# A nanobody against a response regulator domain

The surface this nanobody covers consists of one helix and nearby loops of a response regulatory domain-containing protein from an unclassified Candidatus Omnitrophota bacterium. The helix presents aspartates, aliphatic side chains and an arginine, and a neighbouring loop adds a lysine, a proline and a phenylalanine.

Target sequence: MRKKILIIDDDPDVSDLLTARLETFGYEIVSAQNGADGCTKVREVNPELIFLDVTFPGESGVEILKKLKSEMPTGVQKIPVIMLTSSEHLEKDCAAAGAAGYITKPFDLYQLKEILSKHVPAH

Starting nanobody: EVQLVESGGGLVQPGGSLRLSCVGSGRTDDILSSGWYRQAPGQEPEFLARIRFRGRTEYADSVKGRFTISRDLAKSTVYLQMDYLKPEDTAVYYCNARVLGDEPDAWGQGTQVTVSS

The two are predicted to dock like this:
């Protein structure tokens, strides 16, 4: 059984690029385009890790993170969430909302591998 | 960063065809989408076609059915096949790429297409 990663990002090209890179590490990737879809998919899939973009049309990734950490079942709340950001000045808000980490764009395979090794058990 | 170089422009008669090429270099693995725009003197730039990360294509209504965008990922090259060219297609044609983590988009220098008898 392949371990699963959920990506929550409204930009399908970013999601597809990230999916392609993560699949090289042997993960099954599921994508959601907004917070509501993300919350539904997290319950359906029970991923080992969530990548969550900070910026969405009409909503905030930080607010989605808060919902994942406070309004969802306890099993979901424990899933590590890595924020995708283009700006480091949101780091404080992400950490306060319960993010396990953050990664700035652009990112490479070594940065992704490091995040995965820290937050997803081997095999 | 990503650098783009267009080629394939030139003079062609009405009804003729041209194929433009856009060769990318640099962080080409970070390209999210690629596209073509054109600009005639005194006009605003016009979107023509886009190819998405997974290969889905989009076209402006003005060129749908006559222009085809494609790519060769191994060569980091994007193409615009232009058929049934008209005098109103005369413009400078620009290649564009949206790149992960970069603003603004990457742009080529442009290649002139002239449709005239």
């Amino acid at each position: 059984m392949r371990k699963k990663i959920l990506i929550i990002d409204d930009d399908p090209d970013v999601s597809d690029l990230l999916t392609a890179r993560l699949e090289t590490f042997g993960y099954e990737i599921v994508s959601a385009q907004n917070g509501a879809d993300g919350c539904t998919k997290v319950r359906e899939v029970n991923p080992e890790l969530i990548f969550l973009d900070v910026t969405f049309p009409g909503e905030s990734g930080v607010e989605i993170l808060k919902k994942l950490k406070s309004e969802m079942p306890t099993g979901v709340q424990k899933i590590p969430v890595i924020m995708l950001t283009s700006s480091e000045h949101l780091e404080k808000d992400c950490a306060a909302a319960g993010a396990a980490g953050y990664i700035t764009k652009p990112f490479d395979l070594y940065q992704l591998k490091e995040i995965l090794s820290k937050h997803v058990p081997a095999h | 960063e990503v650098q783009l170089v267009e080629s394939g422009g030139g003079l062609v008669q009405p009804g003729g065809s041209l194929r433009l090429s856009c060769v990318g270099s640099g962080r080409t693995d970070d390209i999210l989408s690629s596209g073509w725009y054109r600009q005639a003197p005194g006009q605003e730039p016009e979107f023509l076609a886009r190819i998405r990360f997974r290969g889905r294509t989009e076209y402006a209504d003005s060129v749908k059915g006559r222009f085809t965008i494609s790519r060769d990922l191994a060569k980091s090259t994007v193409y615009l096949q232009m058929d049934y060219l008209k005098p109103e297609d005369t413009a400078v044609y620009y290649c564009n790429a949206r790149v992960l983590g970069d603003e603004p988009d990457a742009w080529g220098q442009g290649t002139q297409v002239t449709v005239s008898s």

Residues are numbered sequentially along each chain, not by an antibody scheme. All structures and binding effects here are computed and would need confirming by experiment. Each round alters the current lead, initially the starting nanobody, and is compared with it.

## Round 1: L100D

The binder's Leu100, in CDR3, rests against the target's Val14, Leu17, Lys105, Pro106 and Phe107. With aspartate in its place, predicted affinity decreases sharply, and the model finds no reliable way to seat the nanobody. Burying a carboxylate on this largely nonpolar patch probably costs too much in lost hydration, even with a lysine nearby.

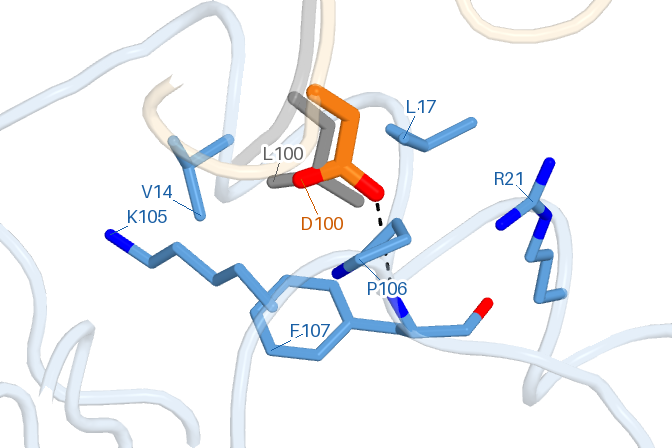
L100D beside target Val14, Leu17 and Lys105 to Phe107, with the old side chain gray, the new one orange and target residues blue. Dashes in these pictures mark polar contacts in a single prediction; the text follows the consensus of the predictions, so the two can differ.

## Round 2: D30Y

Asp30, in the binder's CDR1, forms a salt bridge with the target's Arg21. The tyrosine variant is predicted to bind worse. Tyr30 lies against target Pro106, Phe107 and Asp108, hydrogen bonding to the backbone of the latter two, while binder Asp29 takes over the bridge. Binder Arg27 loses target Pro106, however, and binder Arg52 fits less closely against target Asp13. The new contacts apparently do not repay the rearrangement.

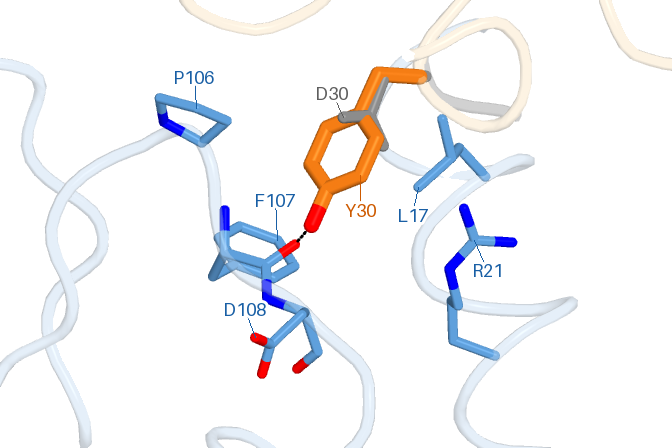
D30Y with target Arg21, Pro106, Phe107 and Asp108.

## Round 3: L32K

Lysine replaces the binder's Leu32, a CDR1 residue lying against target Asp13, Val14 and Leu17. This design is much less likely to bind, by the model, and its placement is uncertain. Although Asp13 offers an opposite charge, valine and leucine would be poor company for an ammonium group.

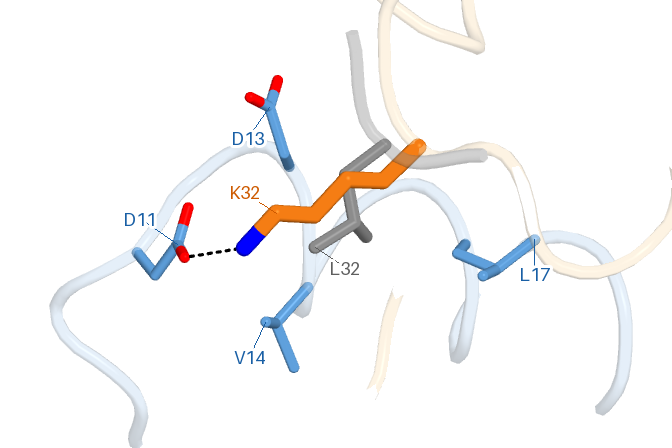
L32K with target Asp11, Asp13, Val14 and Leu17.

## Round 4: R54E and L100M

The binder's Arg54, in CDR2, lies along target Asp16 and forms a salt bridge with it, while Leu100 covers the patch between target Val14 and Phe107. After both replacements, predicted affinity is far lower, with no dependable model of the complex. Glutamate facing an aspartate looks more disruptive than methionine on a nonpolar surface, but this round cannot separate the two.

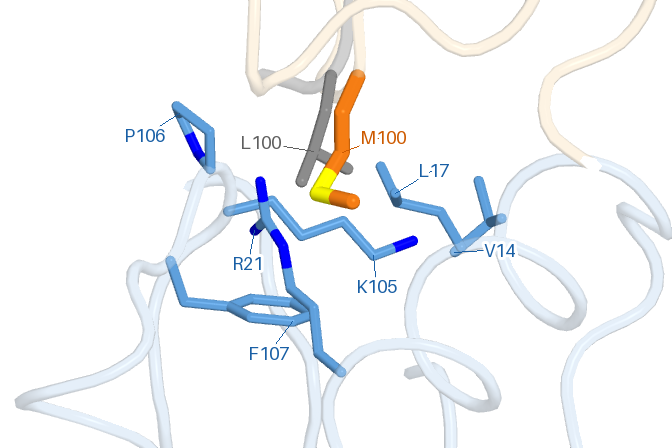
The L100M replacement with target Val14, Leu17 and Lys105 to Phe107.

## Round 5: R52H

Arg52, in the binder's CDR2, leans on target Asp13 and pairs with its charge. Replace it with histidine and predicted affinity increases, making this variant the current lead. His52 stays against Asp13 and trades the salt bridge for a hydrogen bond. A compact ring may serve this aspartate with less loss of side-chain freedom than a long arginine.

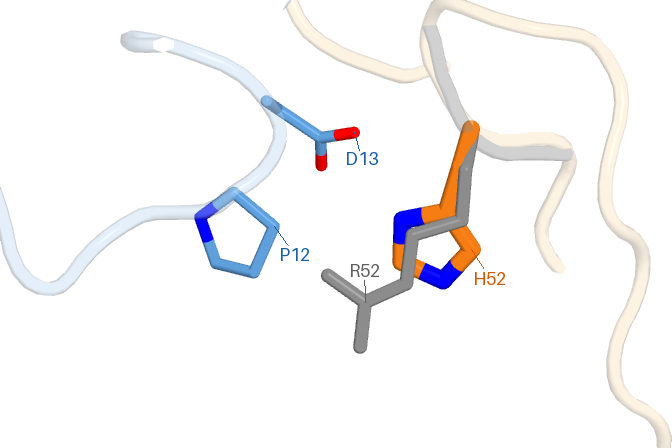
R52H with target Pro12 and Asp13.

## Round 6: R98N

The binder's Arg98 reaches from CDR3 to form salt bridges with target Asp11 and Asp13. With asparagine here, the nanobody is predicted to bind worse. Asn98 makes no persistent contact with the target, presumably because it has neither the reach nor the charge to engage the acidic pair.

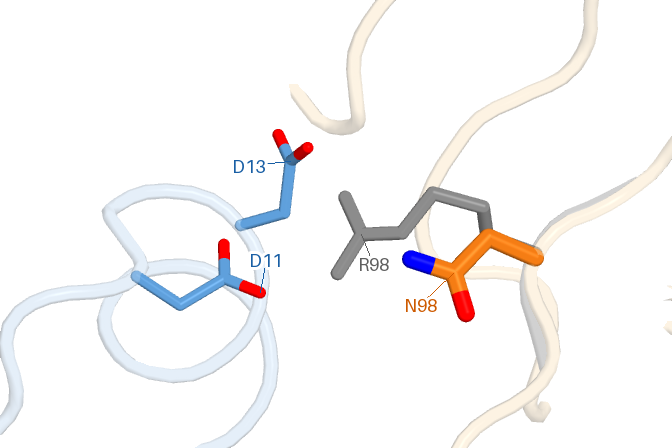
R98N with target Asp11 and Asp13.

## Round 7: R27V and R98H

In the binder, Arg27 of CDR1 touches target Pro106, and Arg98 bridges target Asp11 and Asp13. Changing them to valine and histidine makes the design far less likely to bind, by the model, and leaves its orientation unresolved. A short, mostly neutral histidine could fall short as asparagine did, and valine may not reach the proline. Their separate contributions are unknown.

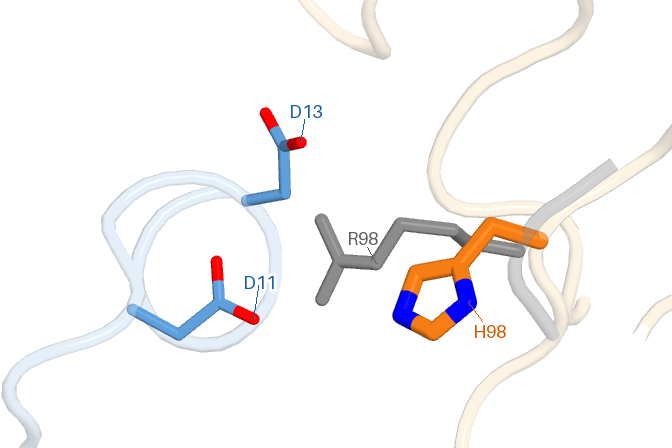
The R98H replacement with target Asp11 and Asp13.

## Round 8: D29E and F53S

The binder's Asp29, in CDR1, has a backbone hydrogen bond with target Arg21. Its Phe53, in CDR2, has one with target Asp13 and spreads across Asp13, Asp16, Leu17 and Ala20. Predicted affinity decreases steeply for the double replacement. Glu29 preserves its backbone bond, whereas Ser53 offers only a hydrogen bond to Asp16. Losing the ring's broad cover of the helix is the likelier cause, though neither change is tested alone.

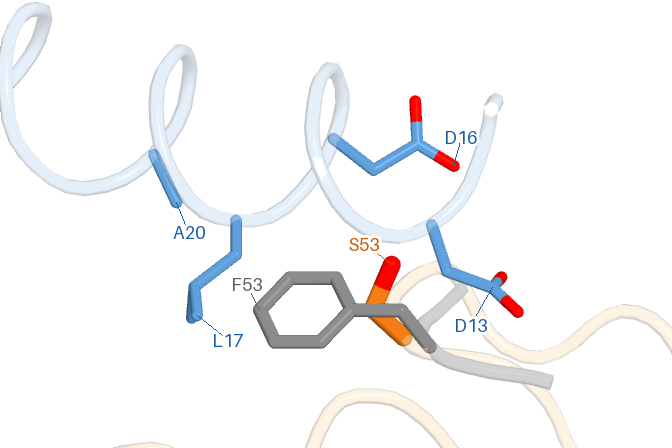
The F53S replacement with target Asp13, Asp16, Leu17 and Ala20.

## Round 9: R98K and L100E

Both replacements fall in the binder's CDR3, where Arg98 pairs with target Asp11 and Asp13, and Leu100 now meets target Val14, Lys105, Pro106 and Phe107. The variant is predicted to bind much worse, and no convincing complex emerges. Glutamate probably repeats the problem of a carboxylate on the nonpolar patch. Lysine keeps the charge but lacks arginine's broad guanidinium group, which may also matter.

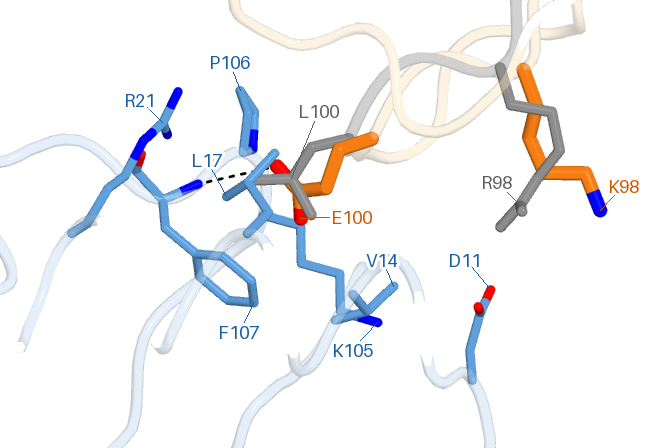
R98K and L100E with target Asp11, Val14, Leu17 and Lys105 to Phe107.

## Round 10: L32I and L100F

The binder's Leu32, against target Asp13, Val14 and Leu17, becomes isoleucine, and Leu100, against target Val14 and Lys105 to Phe107, becomes phenylalanine. Predicted affinity is lower. Phe100 keeps the old contacts and adds target Leu17 and Leu18, and binder Asp102 now touches target Ser86, but Ile32 loses Val14. Isoleucine branches closer to the backbone and may fit less well, although the pair alone cannot settle which change is responsible.

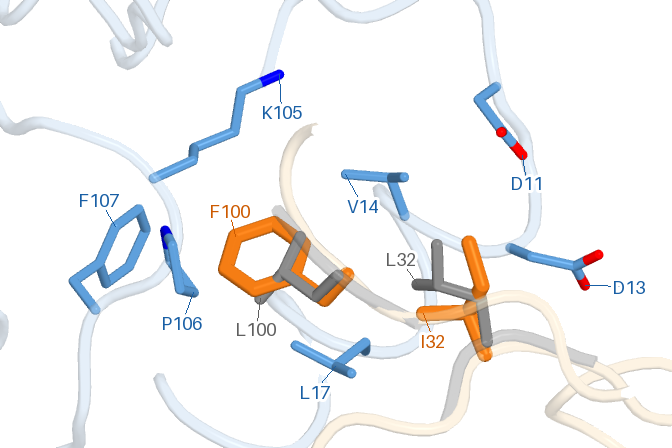
L32I and L100F with target Asp13, Val14, Leu17 and Lys105 to Phe107.

## Round 11: L100M

Methionine alone now replaces the binder's Leu100, on target Val14 and Lys105 to Phe107. Predicted affinity is essentially unchanged, and the current lead stays. Met100 exchanges Val14 for Leu17 and keeps the loop contacts, while binder Arg27 slips off target Pro106. Another nonpolar chain seems acceptable here, which points to R54E as the main problem in round 4.

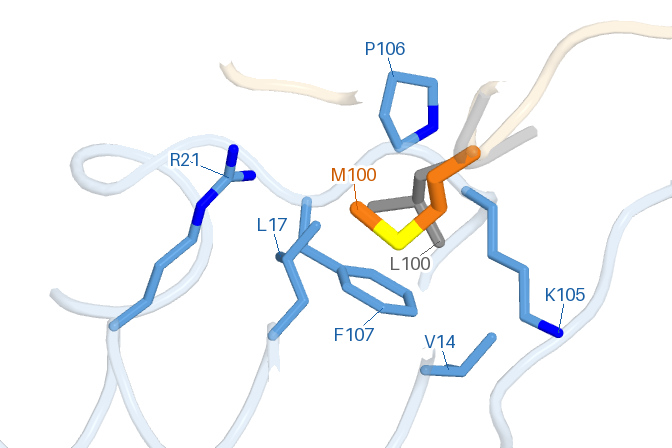
L100M with target Val14, Leu17 and Lys105 to Phe107.

## Round 12: D30E

The binder's Asp30, salt-bridged to target Arg21, is lengthened by a methylene group. The result is much less likely to bind, by the model. Glu30 leaves the arginine for target Pro106, which binder Arg27 no longer touches. Binder Asp29 picks up the bridge, and binder Asp102 hydrogen bonds to target Ser86. As with tyrosine, a larger residue seems to disturb CDR1, but the contacts do not explain why the loss is so large.

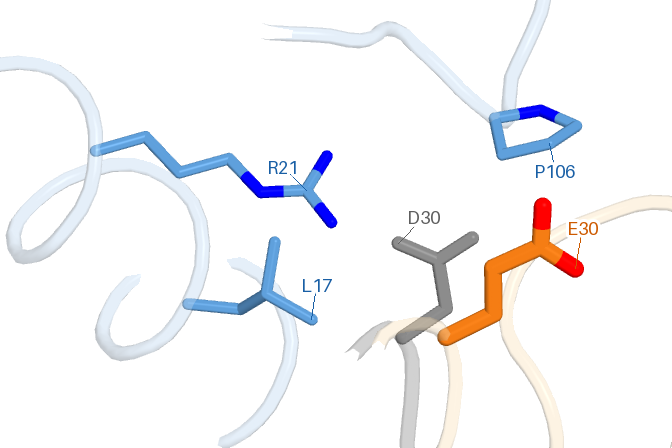
D30E with target Leu17, Arg21 and Pro106.

## Round 13: S33D

Ser33, in the binder's CDR1, only grazes target Asp13. With aspartate there, the nanobody is predicted to bind about as well as before, and the replacement is not kept. Asp33 puts a negative charge near Asp13 without an evident penalty, perhaps because water can screen this marginal position.

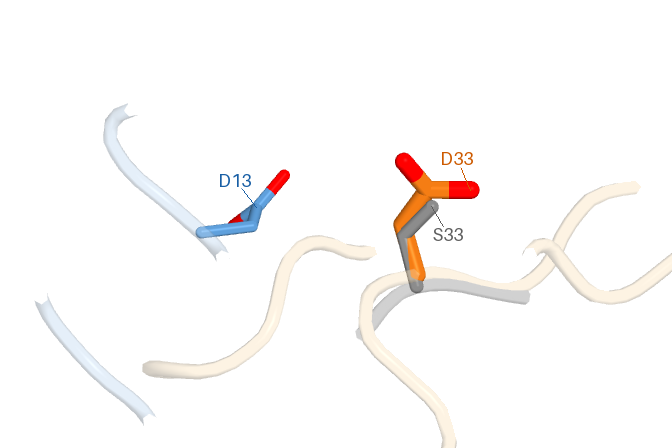
S33D with target Asp13.

## Round 14: F53K and R54T

The binder's Phe53 covers target Asp13, Asp16, Leu17 and Ala20, and Arg54 pairs with Asp16. With lysine and threonine in their places, predicted affinity decreases greatly, and the model cannot settle on a binding arrangement. The ring and the arginine disappear together, so either could account for it. Supplying a positive charge one position earlier does not appear to compensate.

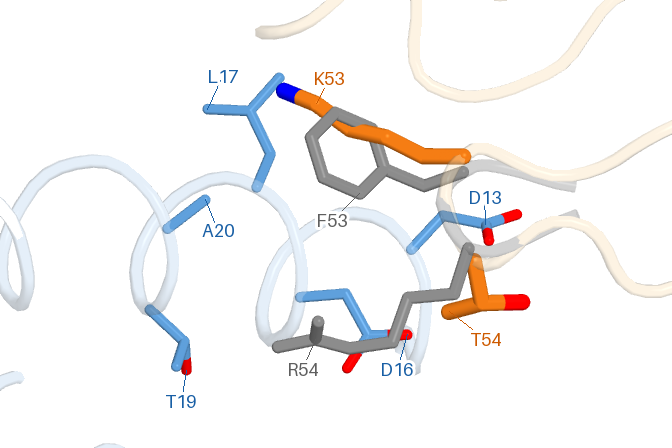
F53K and R54T laid onto the earlier design's pose, with target Asp13, Asp16, Leu17 and Ala20.

## Round 15: G101D

Gly101, in the binder's CDR3, lies just within reach of target Lys105 and Pro106. Predicted affinity is lower with aspartate. Asp101 rests on Pro106 without forming a salt bridge to Lys105, and binder Asp102 gains a hydrogen bond to target Ser86. The loop may need glycine's flexibility, or the proline may be a poor neighbour for a carboxylate.

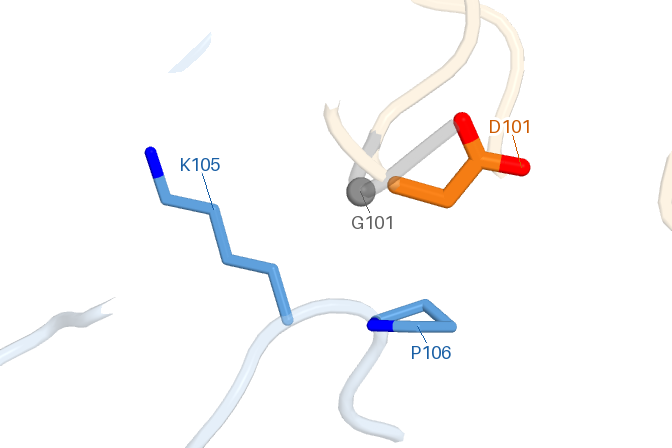
G101D with target Lys105 and Pro106.

## Round 16: S33A

Alanine removes the hydroxyl from the binder's Ser33, at the fringe of target Asp13. The design is about equally likely to bind, by the model, so the current lead is retained. Ala33 has the same glancing contact. Together with the aspartate result, this suggests that the position contributes little directly.

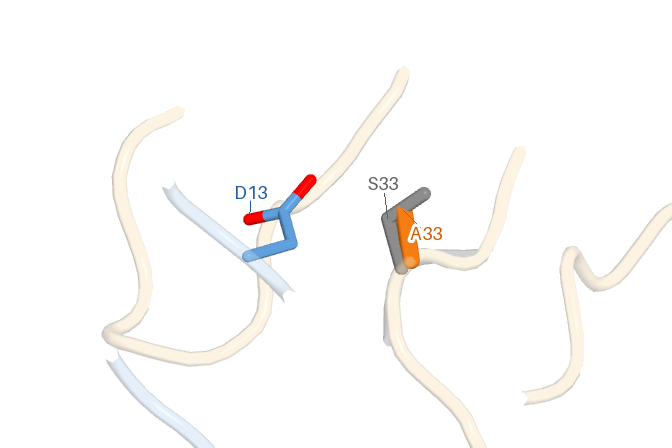
S33A with target Asp13.

## Round 17: S33A and L100F

The binder's Ser33, skimming target Asp13, becomes alanine, while Leu100, on target Val14 and Lys105 to Phe107, becomes phenylalanine. This combination is predicted to bind better and becomes the current lead. Ala33 remains peripheral, and Phe100 adds target Leu17 to the leucine's contacts. Since S33A alone makes no clear difference, the gain probably comes from the ring filling the patch more fully. That also strengthens the case against Ile32 in round 10.

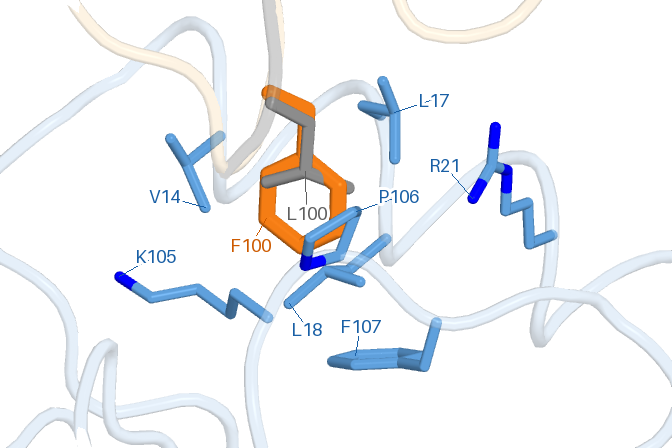
The L100F replacement with target Val14, Leu17, Leu18 and Lys105 to Phe107.

## Round 18: R54D

Aspartate replaces the binder's Arg54, the salt-bridge partner of target Asp16. Predicted affinity is much lower, and the nanobody has no trustworthy placement. Turning attraction into repulsion is the likely reason, consistent with the glutamate variant in round 4.

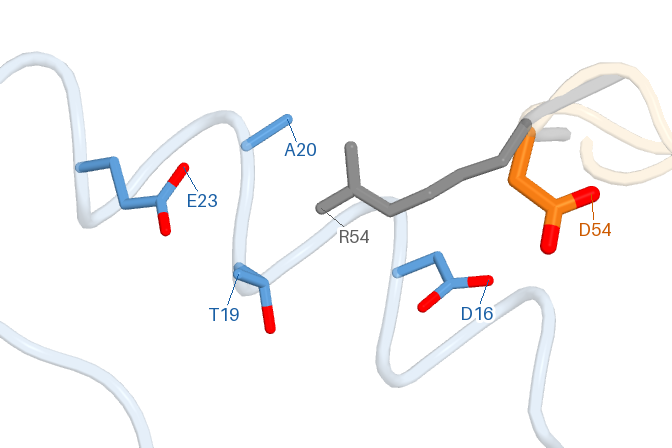
R54D laid onto the earlier design's pose, with target Asp16, Thr19, Ala20 and Glu23.

## The resulting design

The best design overall comes from round 17 and carries S33A, R52H and L100F. It is predicted to bind better than the starting nanobody, and its interface is modelled with confidence.

Final nanobody: EVQLVESGGGLVQPGGSLRLSCVGSGRTDDILASGWYRQAPGQEPEFLARIHFRGRTEYADSVKGRFTISRDLAKSTVYLQMDYLKPEDTAVYYCNARVFGDEPDAWGQGTQVTVSS

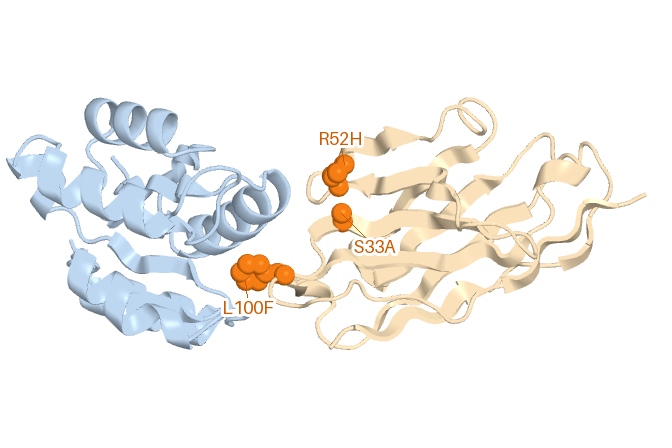
The whole final complex, with the target pale blue, the binder pale orange and side chains that differ from the start as orange spheres.

## What this target wants from a binder

The predictions favor nonpolar cover for the target's Val14, Leu17 and the Lys105 to Phe107 loop. On the binder, that means leucine at 32 and a large hydrophobic residue at 100, where phenylalanine appears best and leucine and methionine are comparable. Phe53 seems worth keeping across the helix, although it is only ever changed alongside another residue.

Around this core, the predictions favor specific polar partners: binder Arg98 for target Asp11 and Asp13, His52 for Asp13, Arg54 for Asp16, and Asp30 for Arg21. Binder position 33 tolerates serine, alanine or aspartate, while glycine is preferred to aspartate at 101.

They argue against lysine at binder position 32, acidic residues at 54 or 100, a short neutral residue at 98, and a larger one at 30, even when it keeps the charge. Added contacts are no guarantee of higher predicted affinity, particularly when existing ones are displaced.